Designing a minibinder against a DUF5615 domain-containing protein

Target, a DUF5615 domain-containing protein from Halobacteria: MSTGLYCDESIWTPVADGLRRRGWTVHTAREEETLGDPDREQLRYAIENDWTPLMFDDDFLSLVEGDGLDHYGAIYVRQSGRKIGDVVKAVDSHLQDRADDDTSIHYL

Starting binder: YNFNFDFEVEDEEETSVEAYEKVWDRAMDALDKGGIPPSIKLNHALSDVYDEAKKKGLTAKQVKEGFKTAIAQL

Predicted complex (target, then binder):
């Protein structure tokens, strides 16, 4: 099982906070000082730290799918049109059900 | 941008994260109704206000005004 989540620049800060309040280990681009780095470097950073990328950005998703980096697992979550609490619930529910050896991309 | 940012803030004197989240949800709804798409720049602007509010214990009313100011400067 990965040691935490890595939220890219697209994830709303209150969503990251909500996941922490539910007991998940969460890292964000804002806190890791990777903000503004190329998407590929951010993804590599997350993989090197054994963190699962959590993203909403289609460009970041395309990188995960297109570069053969998808074998580490990733979570794409739609935020638009949702309340913070609903986004947090969707991710939390998925993480509670996630198998320890899951390395696929999940679309929430 | 053509949107209405006049929404009322529930419990405007609250300093809790839950109150800030309600303001965030209302702000996003107002931006959507105004046809303003989400963006990383918007997320950062609102996140700066949200983080300052947590650090300084701002009221939900202050968070709304901070969001309004930050959006106006994008």
């Amino acid at each position: 099982m990965s040691t935490g989540l890595y939220c890219d620049e697209s994830i709303w800060t209150p969503v990251a906070d909500g996941l922490r309040r539910r007991g998940w280990t969460v890292h964000t681009a804002r806190e890791e000082e990777t903000l503004g780095d190329p998407d590929r470097e951010q993804l590599r950073y997350a993989i090197e730290n054994d963190w699962t990328p959590l993203m909403f950005d289609d460009d970041f998703l395309s990188l995960v799918e297109g570069d053969g980096l998808d074998h580490y697992g990733a979570i794409y979550v739609r935020q638009s049109g949702r309340k913070i609490g609903d986004v947090v619930k969707a991710v939390d529910s998925h993480l509670q059900d996630r198998a320890d050896d899951d390395t696929s991309i999940h679309y929430l | 941008y053509n949107f209405n940012f006049d929404f009322e803030v529930e419990d405007e004197e609250e300093t809790s994260v839950e109150a800030y989240e309600k303001v965030w949800d209302r702000a996003m709804d107002a931006l959507d109704k105004g046809g303003i798409p989400p963006s990383i720049k918007l997320n950062h602007a609102l996140s700066d206000v949200y983080d300052e509010a947590k650090k300084k214990g701002l009221t939900a009313k202050q968070v709304k005004e901070g969001f309004k100011t930050a959006i106006a400067q994008l």

Every structure and outcome here is a computed prediction, not a measurement.

1. Q: Binder S47, on helix 2, hydrogen-bonds to target T13 and rests against target R30, while binder D29 and L58 make no stable contact. Is D29E/S47D/L58K predicted to improve binding over the start? A: No, it is a predicted regression. D47 adds a bond to the target's T13 backbone, but binder N43 loses its bonds to the backbone of target E9 and I11. That loss may outweigh the gain.

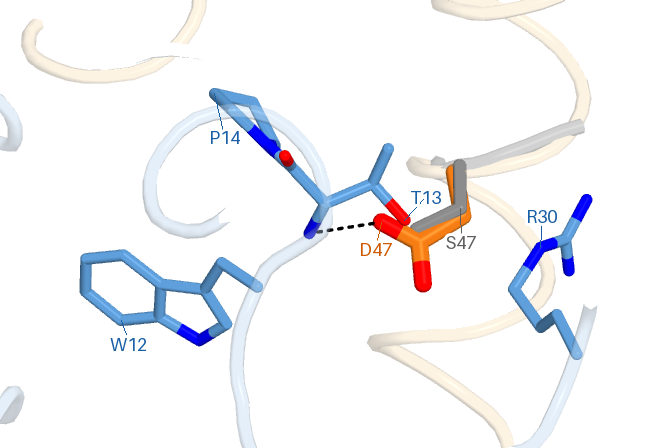
S47D beside target W12, T13, P14 and R30, with the old side chain gray, the new one orange and target residues blue. Throughout, dashed lines are the polar contacts of just the one model drawn; a bond that most other predictions lack is treated as absent in the text.

2. Q: Binder E21, on helix 1, forms a salt bridge with target R21. Binder H44 touches target E9 and L35, and binder Y50 covers target T13, P14 and D17. Does E21M/H44Y/Y50V help, hurt or leave predicted binding alone? A: It hurts badly, and no reliable complex emerges. Losing both a charge pair and a broad aromatic contact may be too much.

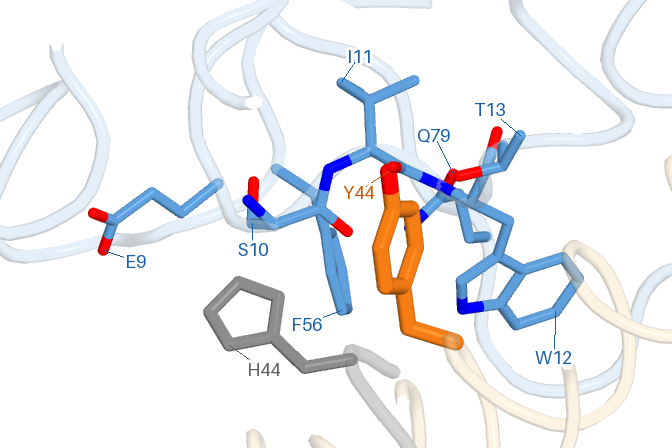
H44Y, overlaid on the starting design's pose, near target E9, S10 and W12.

3. Q: Binder D25, on helix 1, lies against target K83 and I84 and bonds to the latter's backbone. Binder D6 and D32 have no regular target partners. Is the D6N/D25N/D32A mutant predicted to bind less or more avidly than the start? A: About equally, in the model. N25 keeps the same contacts, suggesting that they need no negative charge.

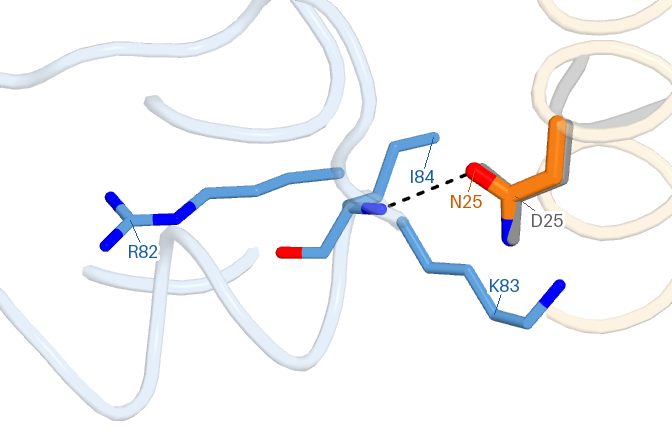
D25N with target R82, K83 and I84.

4. Q: Binder H44 touches target E9 and L35, binder D51 pairs with target R30, and binder D32 is unengaged. In what direction, if any, would D32E/H44R/D51L move predicted binding? A: Upward, and this mutant replaces the start as the current lead. R44 forms a salt bridge with target E9, L51 nestles against target T13 and R30, and E32 grazes target G81. The new charge pair and nonpolar packing plausibly repay the lost salt bridge, though their contributions cannot be separated.

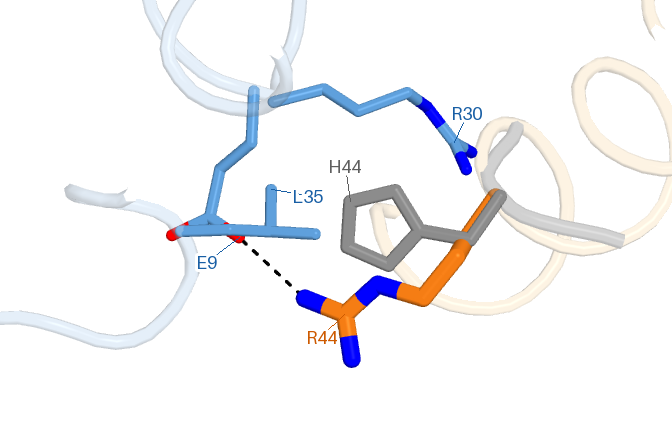
H44R with target E9, R30 and L35.

5. Q: Binder E21 and D48 pair with target R21 and R30, respectively, and binder N43 bonds to the target's backbone. Relative to the current lead, would E21F/N43M/D48W be expected to raise or lower binding? A: Lower it, most likely. F21 meets target P14, G18 and I84, M43 still touches target W12, and W48 finds no lasting partner. Hydrophobic bulk seems a poor exchange for these salt bridges and hydrogen bonds.

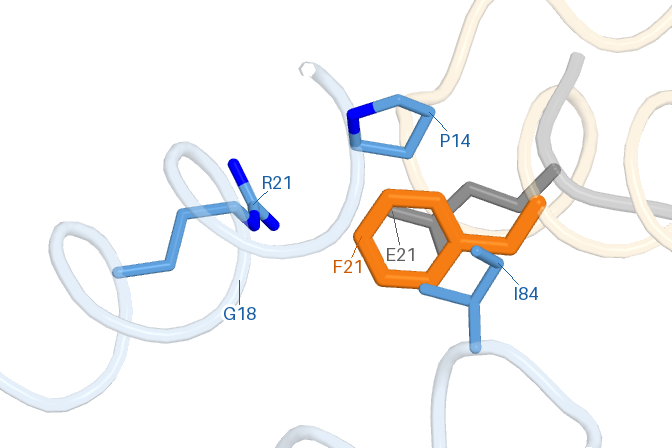
E21F with target P14, G18, R21 and I84.

6. Q: Binder V17, on helix 1, skims target R21, and binder L51 rests on target T13 and R30. What does V17L/L51F do to predicted affinity? A: It lowers it. L17 makes only glancing contacts, and F51 keeps target R30 but loses T13. A rigid ring may fit this spot less well than leucine.

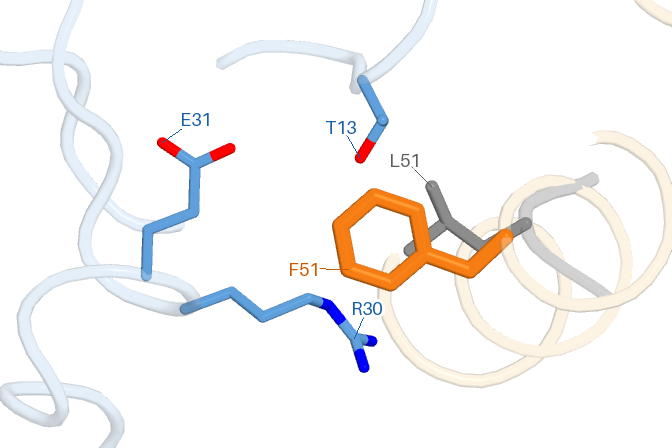
L51F with target T13, R30 and E31.

7. Q: Binder E21 pairs with target R21. On helix 2, binder I40 touches target E9 and S10, and binder K54 pairs with target D17. Does E21S/I40T/K54Y represent an improvement in predicted binding? A: No, a regression. Both salt bridges vanish, and T40 no longer reaches target S10. The missing charge pairs are a likely cause.

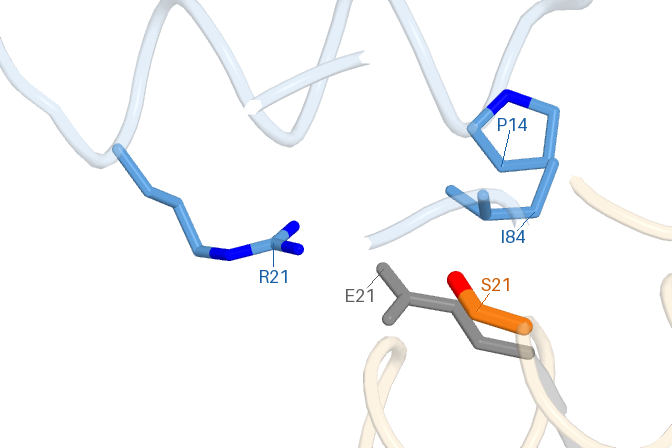
E21S with target P14, R21 and I84.

8. Q: Binder W24, on helix 1, sits among target W12, P14 and I84, near the salt bridge from binder E21 to target R21. How does E21F/W24V rate in prediction: helpful, harmful or neutral? A: Very harmful, with no dependable placement of the binder. Valine is probably too small to cover this hydrophobic patch, although E21F also removes a charge.

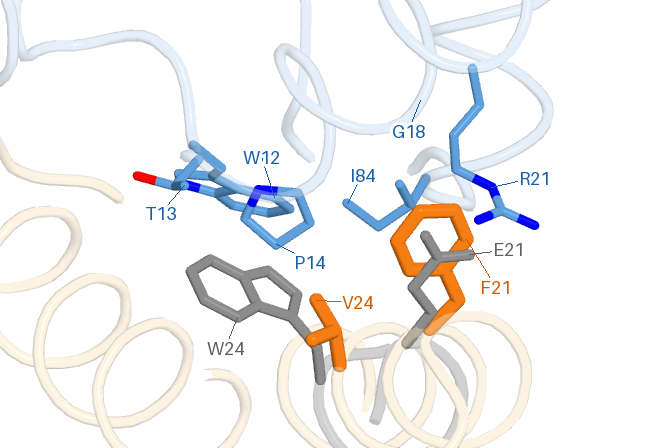
E21F/W24V with target W12, P14, R21 and I84.

9. Q: Binder W24 covers that same patch, binder R44 pairs with target E9, and binder S47 bonds to target T13. Would the W24V/R44E/S47Q mutant bind less or more avidly than the current lead? A: Far less avidly, by prediction, and its position on the target is uncertain. Shrinking W24 is again suspect, but placing a glutamate near target E9 could also contribute.

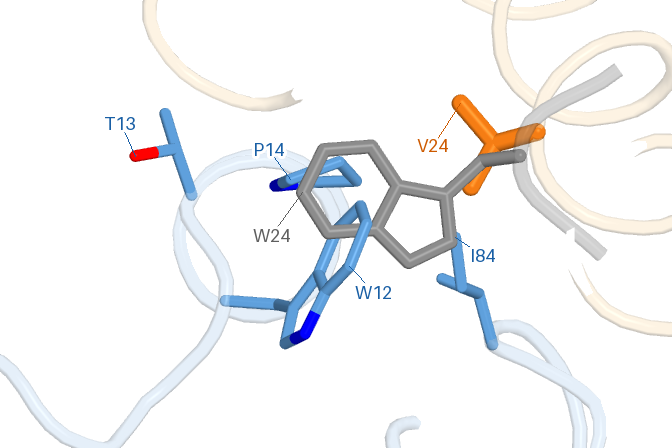
W24V with target W12, T13, P14 and I84.

10. Q: Binder D6 lies in a loop without stable target contact, while binder D25 touches target K83 and bonds to the backbone of target I84. Which way, if any, would D6N/D25N move predicted binding? A: It stays about where it is, and the current lead is kept. N25 retains the bond and leans on both target residues, consistent with an amide accepting a hydrogen bond much as a carboxylate does.

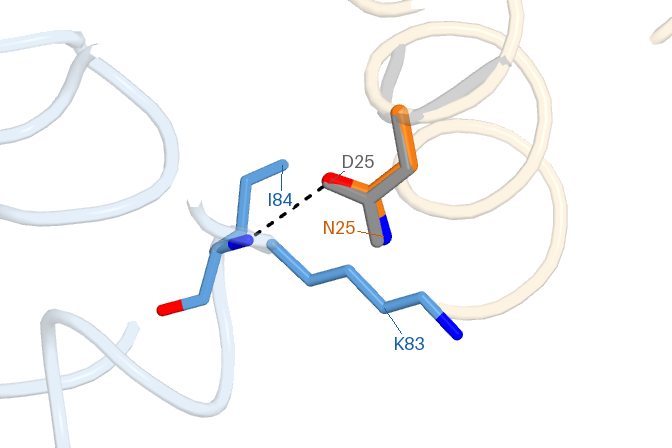
D25N with target K83 and I84.

11. Q: Neither binder D6 nor binder G34, on helix 1, consistently touches the target. Would D6N/G34Q be expected to raise or lower binding? A: Raise it, most likely, making this the current lead. Neither new residue engages the target, but binder P38 now meets target Q79, and binder N43 gains a bond to the backbone of target S10. Replacing flexible glycine may steady the helix, an inference that fits the neutral results of earlier mutants carrying D6N.

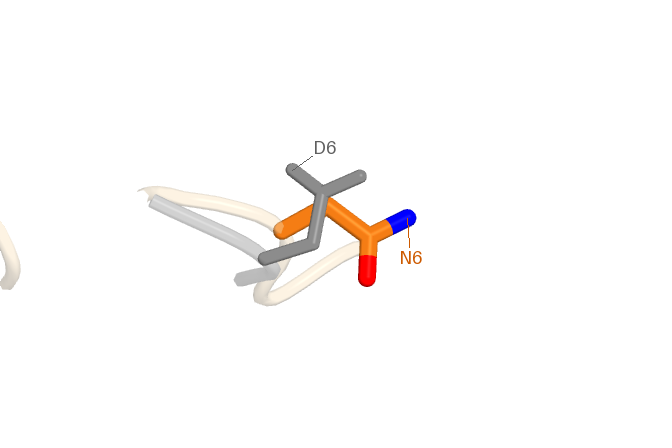
D6N, with no target residue near enough to draw.

12. Q: Binder N43 bonds to the backbone of target E9, S10 and I11, and binder S47 bonds to target T13. What does N43L/S47K do to predicted affinity? A: It lowers it sharply, leaving no trustworthy bound structure. Leucine's side chain cannot form hydrogen bonds, and lysine may be crowded or repelled by target R30.

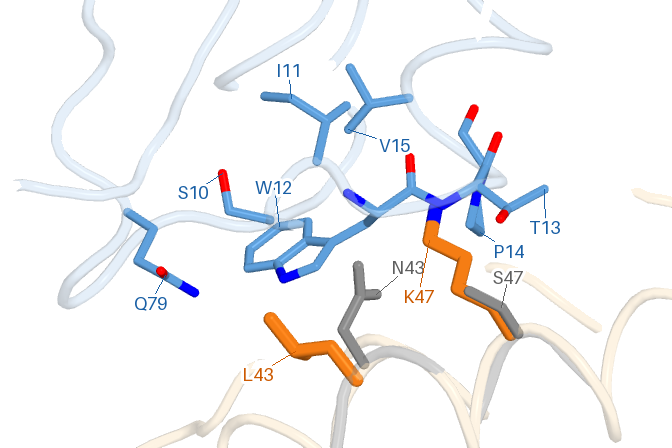
N43L/S47K, overlaid on the current lead's pose, near target S10, I11, W12 and T13.

13. Q: Binder E32 now hydrogen-bonds to target S80, binder D48 pairs with target R30, and binder loop residue E13 has no stable partner. Is E13D/E32A/D48K an improvement in predicted binding? A: No, a step back. A32 loses the bond, and K48 only brushes target R30. Both losses may matter, with like charges now meeting where opposite ones had paired.

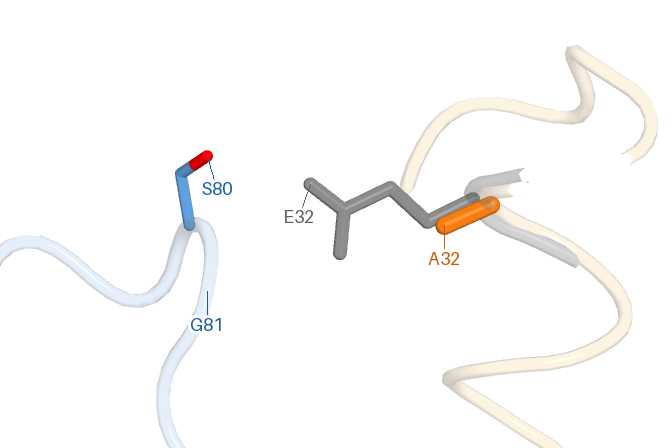
E32A with target S80 and G81.

14. Q: Binder E21 pairs with target R21, binder D25 bonds to the backbone of target I84, and binder I40 touches target E9 and S10. Is E21D/D25Y/I40Q predicted to help, hurt or be neutral? A: It hurts. D21 keeps its salt bridge and Q40 bonds to target E9, but Y25 gives up the backbone bond. Binder N43 also loses its bonds to target S10 and I11, so disrupted backbone recognition is a plausible explanation.

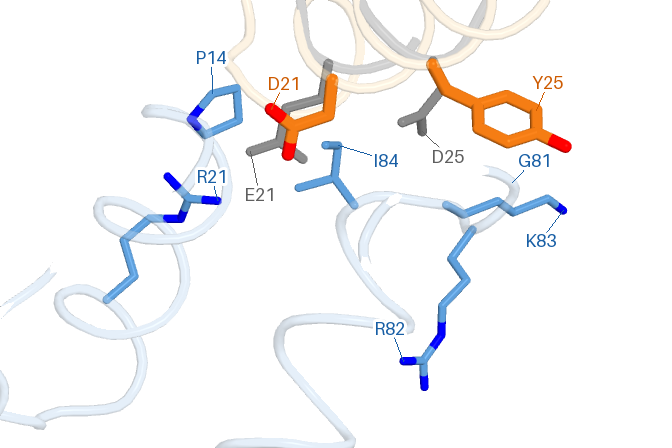
E21D/D25Y with target R21, R82, K83 and I84.

15. Q: Binder M28, on helix 1, lies against target W12, while binder R44 and K54 pair with target E9 and D17, respectively. Should M28R/R44E/K54F bind less or more avidly than the current lead? A: Much less avidly, the model predicts. R28 still touches target W12 and adds a bond to the backbone of target R82, but both salt bridges disappear. These acidic target residues appear to prefer positive partners.

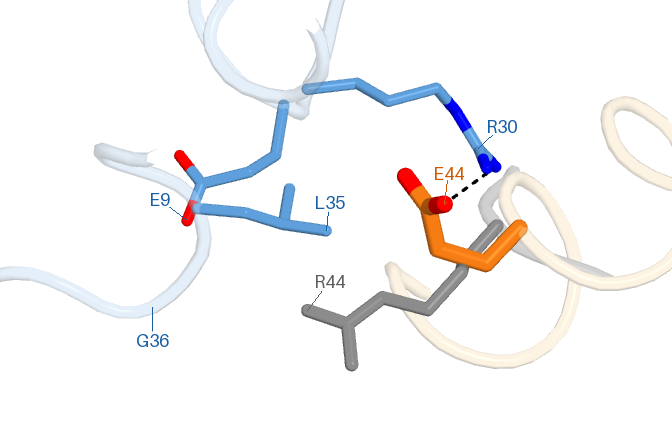
R44E with target E9, R30, L35 and G36.

16. Q: Binder R44 and D48 pair with target E9 and R30, and binder Y50 spans target T13, P14 and D17. In what direction would R44K/D48S/Y50W move predicted binding? A: Downward. K44 and S48 make only faint contacts, while W50 keeps the hydrogen bond to target D17 but no longer packs against it. Lysine fails to preserve the salt bridge, suggesting that arginine's reach matters alongside its charge.

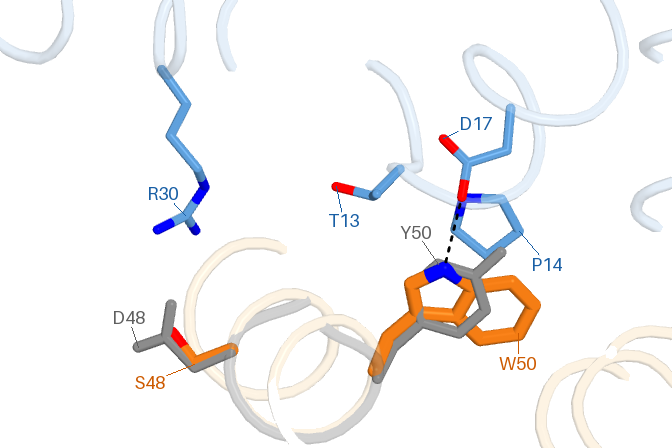
Y50W/D48S with target T13, P14, D17 and R30.

17. Q: Binder S47 bonds to target T13, whereas binder E8, in a loop, and L46, on helix 2, lack stable target contacts. Would E8P/L46M/S47D be expected to raise or lower binding? A: Raise it, most likely, and it becomes the current lead. D47 presses against target T13 and bonds to both its side chain and backbone, while P8 and M46 remain unengaged. Yet S47D also appears in the unfavorable first mutant, so these contacts alone do not explain the gain.

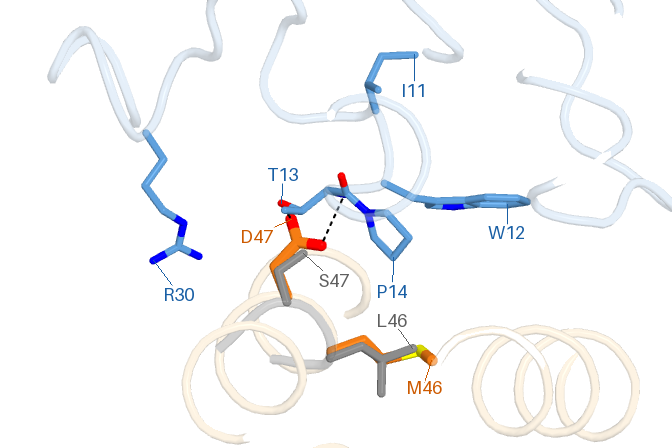
S47D/L46M with target I11, W12, T13 and R30.

18. Q: Binder D47 holds target T13, while binder D11, in a loop, and R26, on helix 1, have no regular target partners. What does D11G/R26L/D47S do to predicted affinity? A: Nothing meaningful, so the current lead stays. S47 keeps just the side-chain bond to target T13. Serine seems sufficient, hinting that the preceding gain may owe something to indirect effects of E8P or L46M.

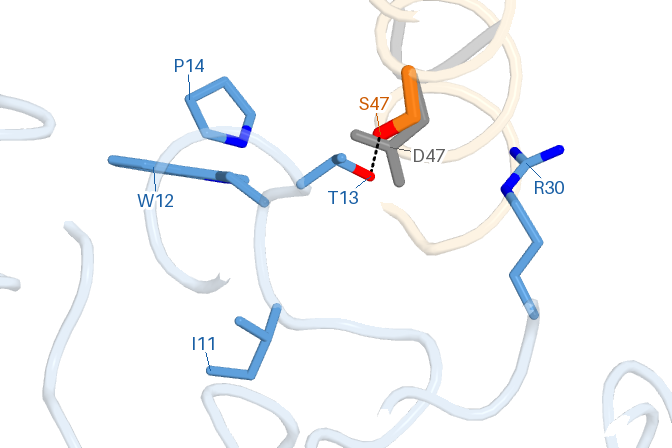
D47S with target I11, W12, T13 and R30.

The best design overall is mutant 17, which carries D6N/E8P/D32E/G34Q/H44R/L46M/S47D/D51L. It is predicted to bind far better than the start, with a confidently modelled interface.

Final binder: YNFNFNFPVEDEEETSVEAYEKVWDRAMDALEKQGIPPSIKLNRAMDDVYLEAKKKGLTAKQVKEGFKTAIAQL

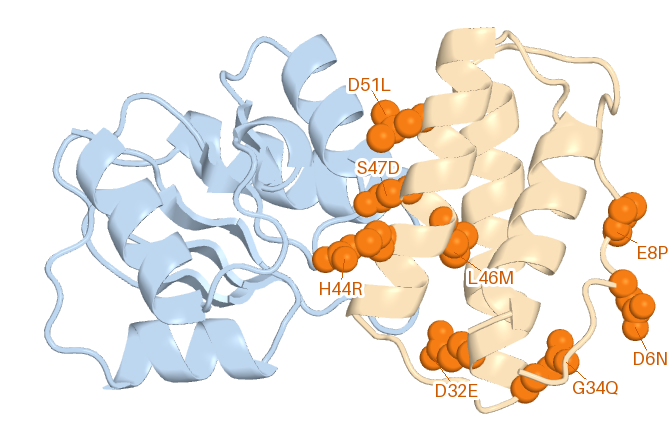
The whole final complex, with the target pale blue, the binder pale orange and side chains that differ from the start as orange spheres.

The predictions favor a hydrophobic center surrounded by matched polar groups. Binder W24 and M28 cover the patch around target W12, while binder Y50 and L51 pack around target T13. Large aromatics appear to suit binder positions 24 and 50, and leucine position 51.

Around that center, they favor acids at binder positions 21 and 48 facing target R21 and R30, arginine at 44 facing target E9, and lysine at 54 facing target D17. Hydrogen bonds come from binder N43, aspartate or asparagine at 25, serine or aspartate at 47, and glutamate at 32.

The predictions argue against shrinking the central aromatics, removing or reversing paired charges, and replacing the backbone-binding residues at binder positions 25 and 43 with bulky or nonpolar side chains. Because every mutant combines substitutions, these preferences for individual positions remain inferences.